The target is the molybdopterin synthase sulfur carrier subunit from Chloroflexota.

Target sequence: MIKITIKFFAKIKEDIGHNEIELLLKSPTRISKVLEIISKDFGVDINSRKNYMYAKNLEYCKTSEILEDKDELAIIPPVSGGNQ

Starting nanobody, numbered sequentially like the target: EVQLVESGGRLVRTGGSLRLSCAASGFTFSINAMGWFRQAPGKEREVVAAISISEGTTWHADSVKGRFTISRDNAKNTVYLQMNSLKPEDTAVYYCAASVRPTFSLHRPDYWGQGTQVTVSS

Predicted structure:
């Protein structure tokens, strides 16, 4: 088993109701599987949505990547990128 | 619908050993994982060890690796925490917890026991 921390930001944090959670998972587990599980558990659609970005240990990553023990996963909604 | 009862907590000397037990009853077939948490006075409750019921795989916090071992007797619906080389810092109320979900959410396990006190004296 592995222990991971998931950090939520902006609207996701508000929808989930927590700034972070800790999970014990099977190994190996992909980020995409974790997004599916927590979307279901919290009733919030965060599963591979839109222009969301993900960071594993402060480095941007793809949802196809494998999680390891003590990994931190950040779920980052898109920031404004317009001509402001 | 699941009940968890811890036992075995007592006063022990530094360097001593102790085994905690957590017996599960009720709808135990739904349990996917069990674990031990502890809470020292003035501190937040923290996970110590966990075991997957279906796979038998374990996890231990770094502060207890090599000293504590979680194990399970599936026939008795009981998990154990073998605690060796005990230190005063291990003094806490120890709680058993269970998850009926595919993951073990450490912020909110589905079921808790009432706790058992472990005190490690100098």
């Amino acid at each position: 088993m592995i222990k991971i921390t998931i950090k939520f930001f902006a609207k996701i944090k508000e929808d989930i109701g927590h700034n972070e959670i800790e999970l014990l998972l099977k190994s190996p587990t992909r980020i995409s599987k974790v997004l599916e599980i927590i979307s279901k558990d919290f009733g919030v659609d965060i599963n591979s949505r839109k222009n969301y970005m993900y960071a594993k240990n402060l480095e941007y990553c793809k949802t196809s990547e494998i999680l390891e023990d003590k990994d931190e996963l950040a779920i980052i909604p898109p920031v404004s990128g317009g001509n402001q | 619908e699941v009940q968890l009862v811890e036992s075995g907590g007592r006063l022990v000397r530094t360097g001593g050993s102790l085994r905690l037990s957590c017996a599960a009853s009720g709808f135990t077939f739904s349990i996917n994982a069990m674990g031990w948490f502890r809470q020292a006075p003035g501190k937040e409750r923290e996970v110590v060890a966990a075991i997957s019921i279906s796979e038998g795989t374990t996890w231990h916090a770094d502060s207890v690796k090599g000293r504590f071992t979680i194990s399970r007797d599936n026939a008795k619906n009981t998990v154990y925490l073998q605690m060796n080389s005990l230190k005063p810092e291990d003094t806490a109320v120890y709680y058993c917890a269970a998850s009926v979900r595919p993951t073990f959410s450490l912020h909110r396990p589905d079921y808790w026991g009432q706790g058992t006190q472990v005190t490690v004296s100098s």

All structures and effects on binding described here are computed, so they are plausible estimates rather than measurements.

The first variant, F104L in CDR3, is predicted to diminish binding relative to the starting design, which remains the reference (the best design so far). Like phenylalanine, leucine rests against target Leu24 and shares a backbone hydrogen bond with it, and contacts even appear elsewhere. The contacts do not explain the loss, though the broad aromatic ring may cover Leu24 better.

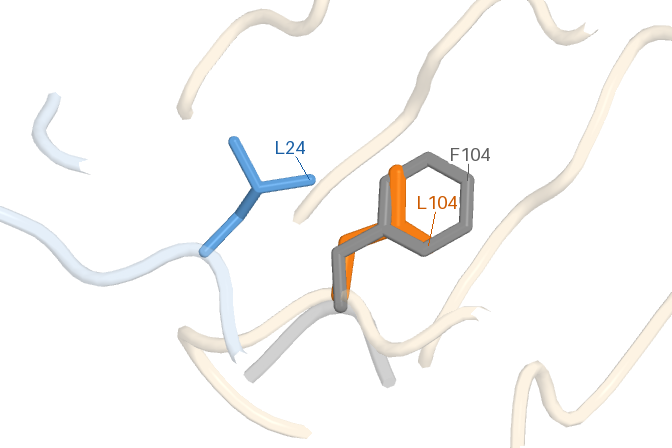
F104L beside target Leu24, with the old side chain in gray, the new one in orange and target residues in blue. In every panel, a dashed line is a polar contact in that particular model; only those that persist from model to model count as bonds in the text.

Combining I51N and T58R in CDR2 is predicted to be damaging. Both original residues only graze target Met1, and the variant cannot be placed reliably on the target. Losing a hydrophobic side chain that may support CDR2 could be responsible, as could adding a long, charged one.

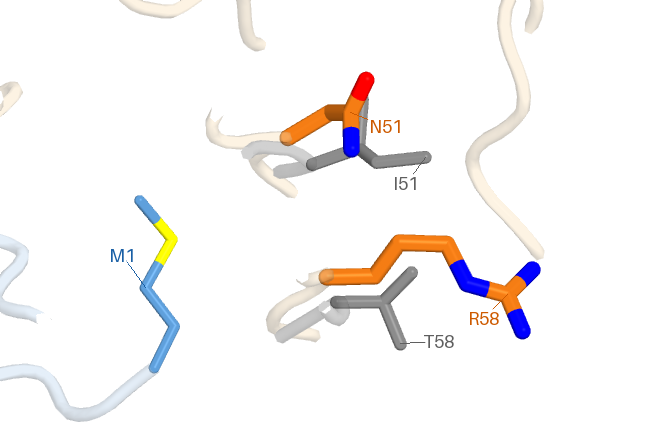
I51N and T58R near target Met1.

R101N with T103V, both in CDR3, is predicted to be tolerated, without displacing the reference. Asn101 gives up arginine's marginal contact with target Asp41. Val103 keeps threonine's contacts with target Leu25 and Ile37 and adds Leu23. Swapping a hydroxyl for a methyl should suit this hydrophobic patch, but the pair brings no net benefit.

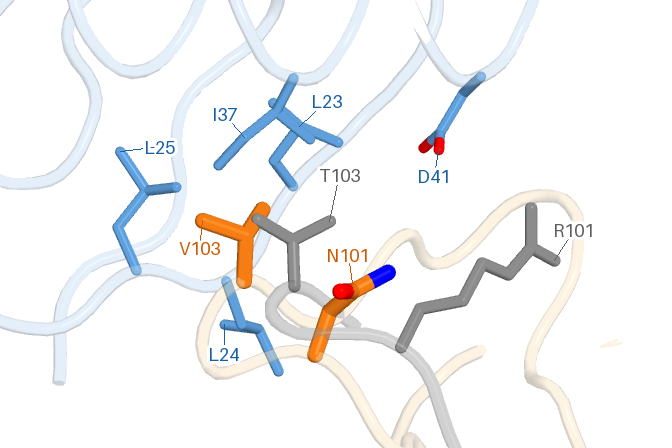
T103V and R101N with target Leu23, Leu24, Leu25, Ile37 and Asp41.

Together, W59Y in CDR2 and T103E are predicted to boost binding, and this variant becomes the reference. Tyr59 retains tryptophan's packing against target Met1, Lys3 and Leu24, but loses Ile2 and the hydrogen bond to Asp69. Glu103 keeps target Ile37 and loses Leu25.

The gain may therefore arise elsewhere. Although binder Glu55 loses its salt bridge to target Lys26, binder Thr58 now forms a backbone hydrogen bond with target Met1, Ser105 hydrogen-bonds to target Asp41, and His107 meets target Phe42. Neither mutation can be credited alone.

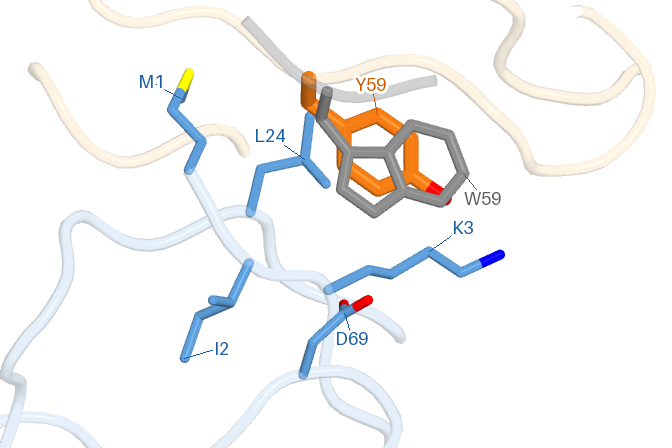
W59Y with target Met1, Ile2, Lys3, Leu24 and Asp69.

S105Y in CDR3 is predicted to boost binding greatly and is carried into the reference. Serine offers only a hydrogen bond to target Asp41. Tyrosine preserves that bond while packing against target Ile21, Leu23, Ile38, Asp41 and Phe42. Its ring probably fills a largely hydrophobic groove between the target's strand and helix, burying surface that serine cannot reach while still supplying a hydroxyl.

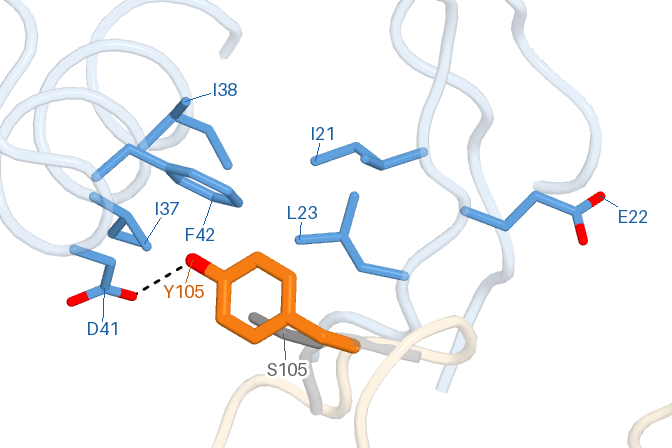
S105Y among target Ile21, Leu23, Ile38, Asp41 and Phe42.

The reversion Y59W is predicted to leave binding about the same, so the reference keeps Tyr59. Tryptophan recovers its packing on target Met1 and Ile2 and its hydrogen bond to Asp69, but the backbone bond between binder Thr58 and target Met1 disappears. These effects may cancel.

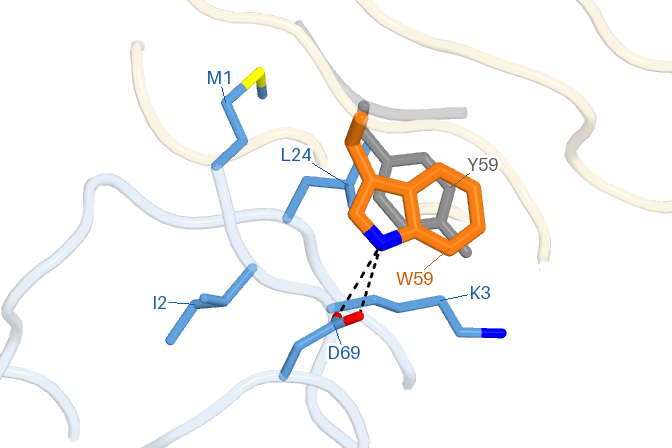
Y59W with target Met1, Ile2, Lys3, Leu24 and Asp69.

A variant carrying S52T in CDR2 and P102G in CDR3 is predicted to diminish binding sharply. Thr52 packs against target Met1, which serine only brushes, while Gly102 loses proline's faint contacts with target Met1 and Leu24. Neighboring binder Arg101 also loses its packing and salt bridge with target Asp41. Trading rigid proline for flexible glycine may loosen CDR3, although S52T could share the blame.

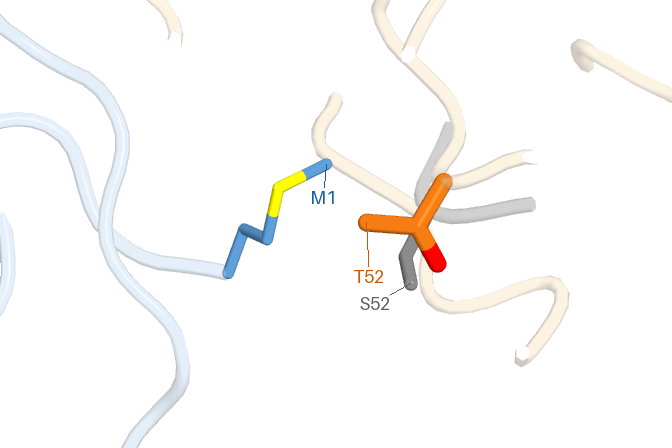
S52T beside target Met1.

F104V is predicted to be severely damaging. Valine keeps both the backbone hydrogen bond and the packing with target Leu24, though binder Arg101 stops packing against target Asp41. So small a change in contacts hardly explains the outcome. Taken with F104L, it suggests that smaller aliphatic side chains cannot stand in for the ring.

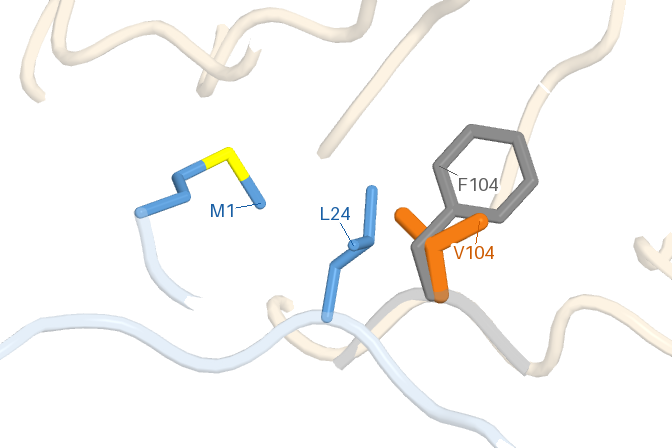
F104V with target Met1 and Leu24.

Pairing Y105V with L106W is predicted to diminish binding greatly. Of tyrosine's contacts in the target groove, Val105 retains only Leu23, and it has no hydroxyl to offer Asp41. Trp106 still touches target Leu24 but loses leucine's packing on Lys3 and Glu22, along with the backbone bond to Glu22. One side chain seems too small and the other too bulky, though their effects cannot be separated.

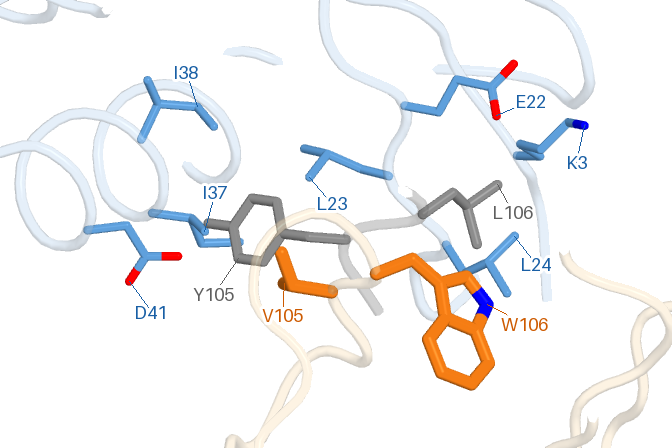
Y105V and L106W with target Lys3, Glu22, Leu23, Leu24, Ile38 and Asp41.

On its own, R101K is predicted to be tolerated, with no gain, and the reference retains arginine. Lysine still lies against target Asp41 but does not form arginine's salt bridge. That particular bridge thus appears dispensable, at least while a long, positive side chain remains.

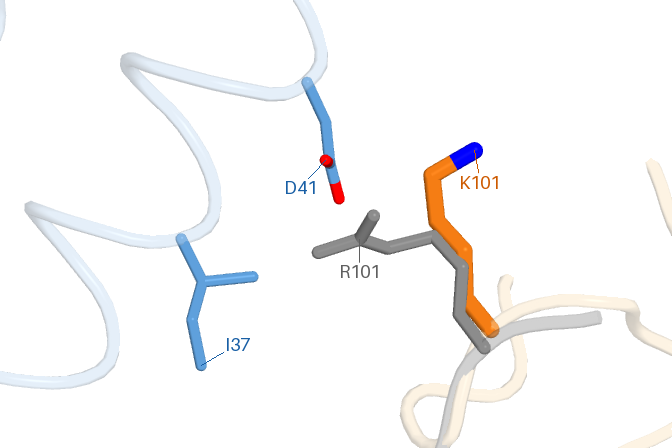
R101K near target Ile37 and Asp41.

Y59L together with E103R is predicted to be highly damaging. In the reference, Tyr59 lies against target Lys3 and Leu24, and Glu103 against target Leu25 and Ile37, close to the negative Asp41. Reversing the charge might look helpful, but the variant has no trustworthy modelled placement, so its contacts cannot show which mutation does the harm.

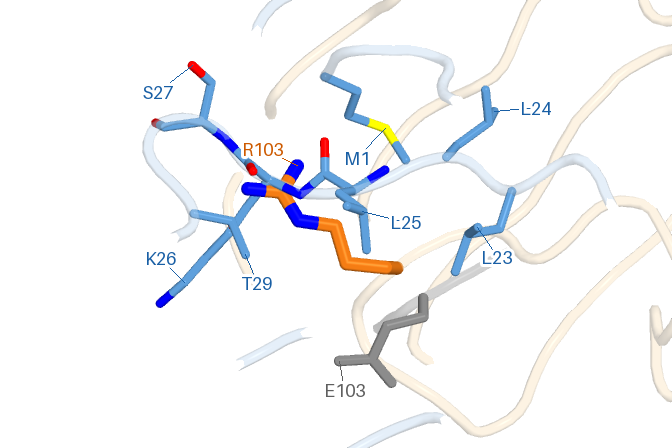
E103R, with the variant overlaid on the reference pose, near target Leu23, Leu24, Leu25 and Lys26.

For Y105W plus L106D, binding is predicted to diminish steeply. No dependable arrangement emerges to replace the reference's Tyr105 and Leu106 contacts. Tryptophan may overfill the groove, while aspartate would remove hydrophobic packing and put a negative charge beside target Glu22, but both explanations are conjecture.

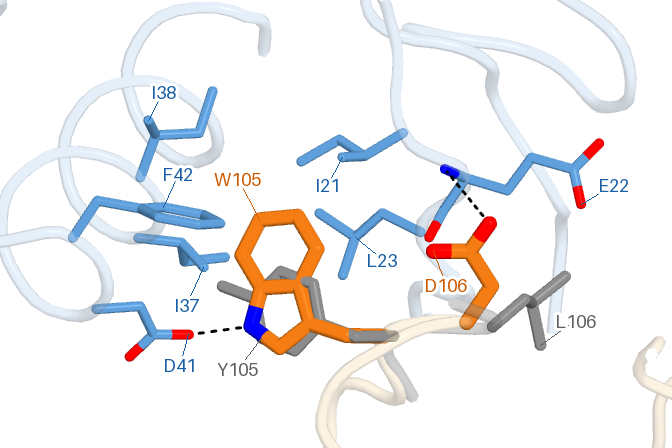
Y105W and L106D with target Ile21, Glu22, Leu23, Ile38, Asp41 and Phe42.

The variant with S52A and L106T is predicted to diminish binding. Ala52, like serine, scarcely reaches target Met1. Thr106 keeps the backbone bond to target Glu22 and the packing on Glu22 and Leu24, and it adds a hydrogen bond to Glu22 but loses Lys3. The new polar bond may not repay the loss of leucine's reach, although S52A could contribute too.

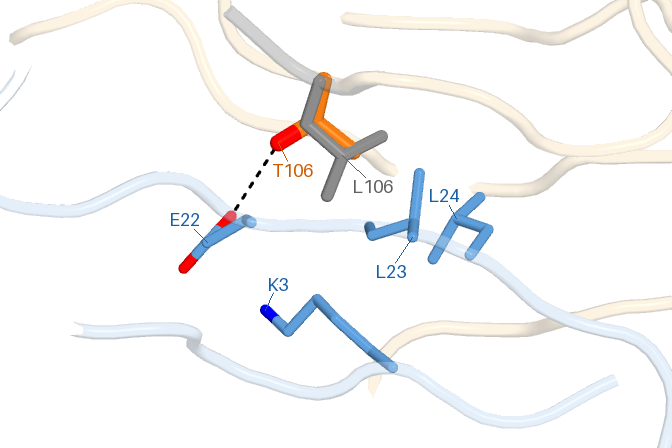
L106T with target Lys3, Glu22, Leu23 and Leu24.

F104L combined with H107Q is predicted to be damaging. Leu104 again preserves the contacts with target Leu24. Gln107 exchanges histidine's packing on target His18 and Ile21 for hydrogen bonds to Glu22, including its backbone. Since F104L alone is unfavorable in the starting design, it may account for this result, leaving glutamine's own effect uncertain.

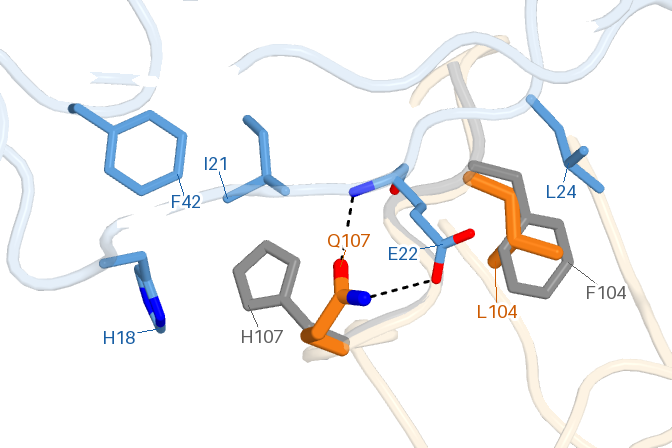
H107Q and F104L with target His18, Ile21, Glu22, Leu24 and Phe42.

Introducing R101K and L106S is predicted to diminish binding greatly. Lys101 forms a salt bridge to target Asp41 here, without arginine's packing. Ser106 holds on to target Glu22, backbone bond included, but loses Lys3 and Leu24. Because R101K alone is tolerated, the small, polar serine is the likely cause, which suggests that backbone pairing needs side-chain packing to support it.

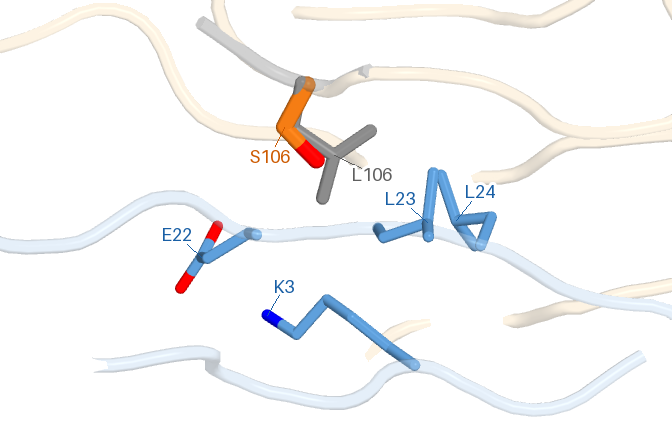
L106S beside target Lys3, Glu22, Leu23 and Leu24.

R101S with L106F is predicted to be very damaging. Ser101 loses both the packing and the salt bridge with target Asp41. Phe106 keeps all of leucine's contacts and adds target Leu23, yet touching more residues need not mean fitting better. The ring may crowd the strand, the lost Asp41 contact may matter, or both.

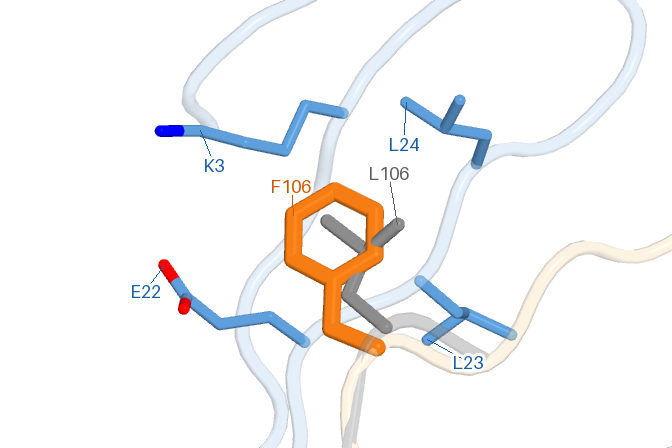
L106F against target Lys3, Glu22, Leu23 and Leu24.

In CDR2, A50F and E55A together are predicted to diminish binding sharply. Phe50 packs against target Leu24, where alanine only skims Met1 and Leu24, and Ala55 loses glutamate's light contact with target Lys26. These contacts leave the large effect unexplained. Crowding by the new ring and weaker charge attraction are both possible.

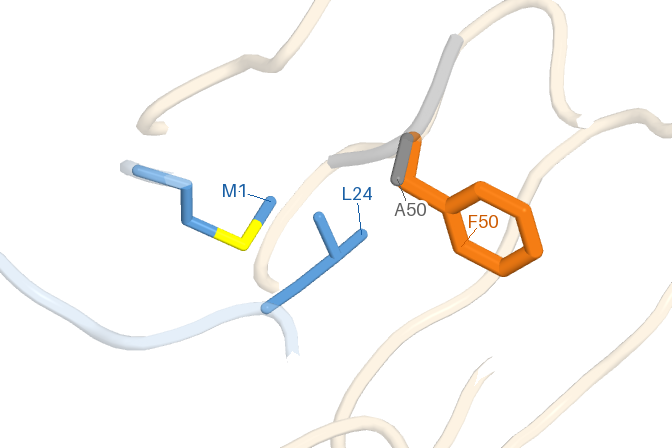
A50F near target Met1 and Leu24.

T57V in CDR2 with E103A is predicted to be advantageous, and both mutations enter the reference. Val57 packs against target Met1, which threonine only grazes. Ala103 trades glutamate's contacts with target Leu25 and Ile37 for Leu23 and removes a negative charge near target Asp41, although binder Arg101 loses its salt bridge there. Better hydrophobic contact and reduced repulsion are both plausible causes, and neither is isolated.

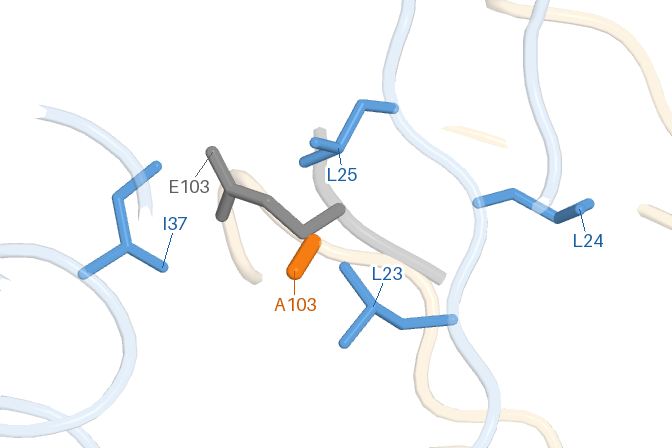
E103A with target Leu23, Leu24, Leu25 and Ile37.

This last reference is the best design overall. It differs from the start by T57V, W59Y, T103A and S105Y, which together are predicted to boost binding greatly, and its interface is modelled with confidence.

Final sequence: EVQLVESGGRLVRTGGSLRLSCAASGFTFSINAMGWFRQAPGKEREVVAAISISEGVTYHADSVKGRFTISRDNAKNTVYLQMNSLKPEDTAVYYCAASVRPAFYLHRPDYWGQGTQVTVSS

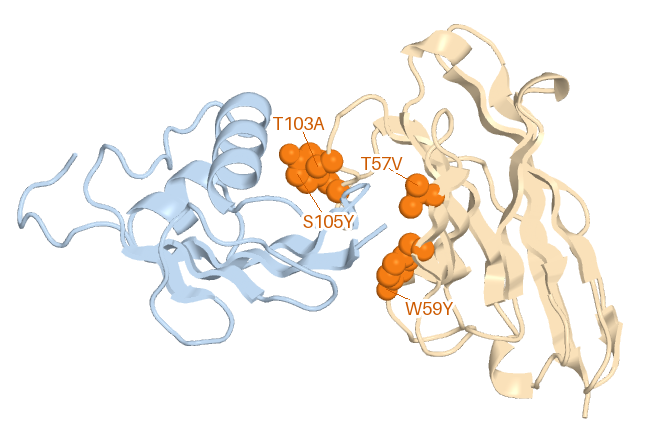
The final complex, with the target in pale blue, the binder in pale orange and side chains that differ from the start as orange spheres.

Against this target, the predictions favor a CDR3 that pairs with the target's strand, through backbone hydrogen bonds from binder Phe104 to target Leu24 and from binder Leu106 to target Glu22. The side chains appear to matter as well: an aromatic ring is preferred at 104, and leucine's medium-sized hydrophobic shape at 106. Between them, Tyr105 gives the clearest gain from a single mutation, filling the groove between strand and helix while hydrogen-bonding to target Asp41.

Around this core, the favored binder has arginine or lysine at 101, proline at 102, a small, uncharged residue at 103, and histidine at 107 against target His18 and Ile21. In CDR2, hydrophobic Val57 and the Thr58 backbone engage target Met1, and tyrosine or tryptophan at 59 covers target Lys3 and Leu24. Binder Glu55 and Asp62 form salt bridges with target Lys26 and Lys70, respectively. Many of these preferences, including that for Leu106, rest on paired mutations or contacts alone and are less certain.

The predictions disfavor smaller aliphatic residues at binder position 104. They also disfavor the combinations that replace Tyr105, make 106 polar or aromatic, put glycine at 102 or add bulk at 50, even when new contacts appear.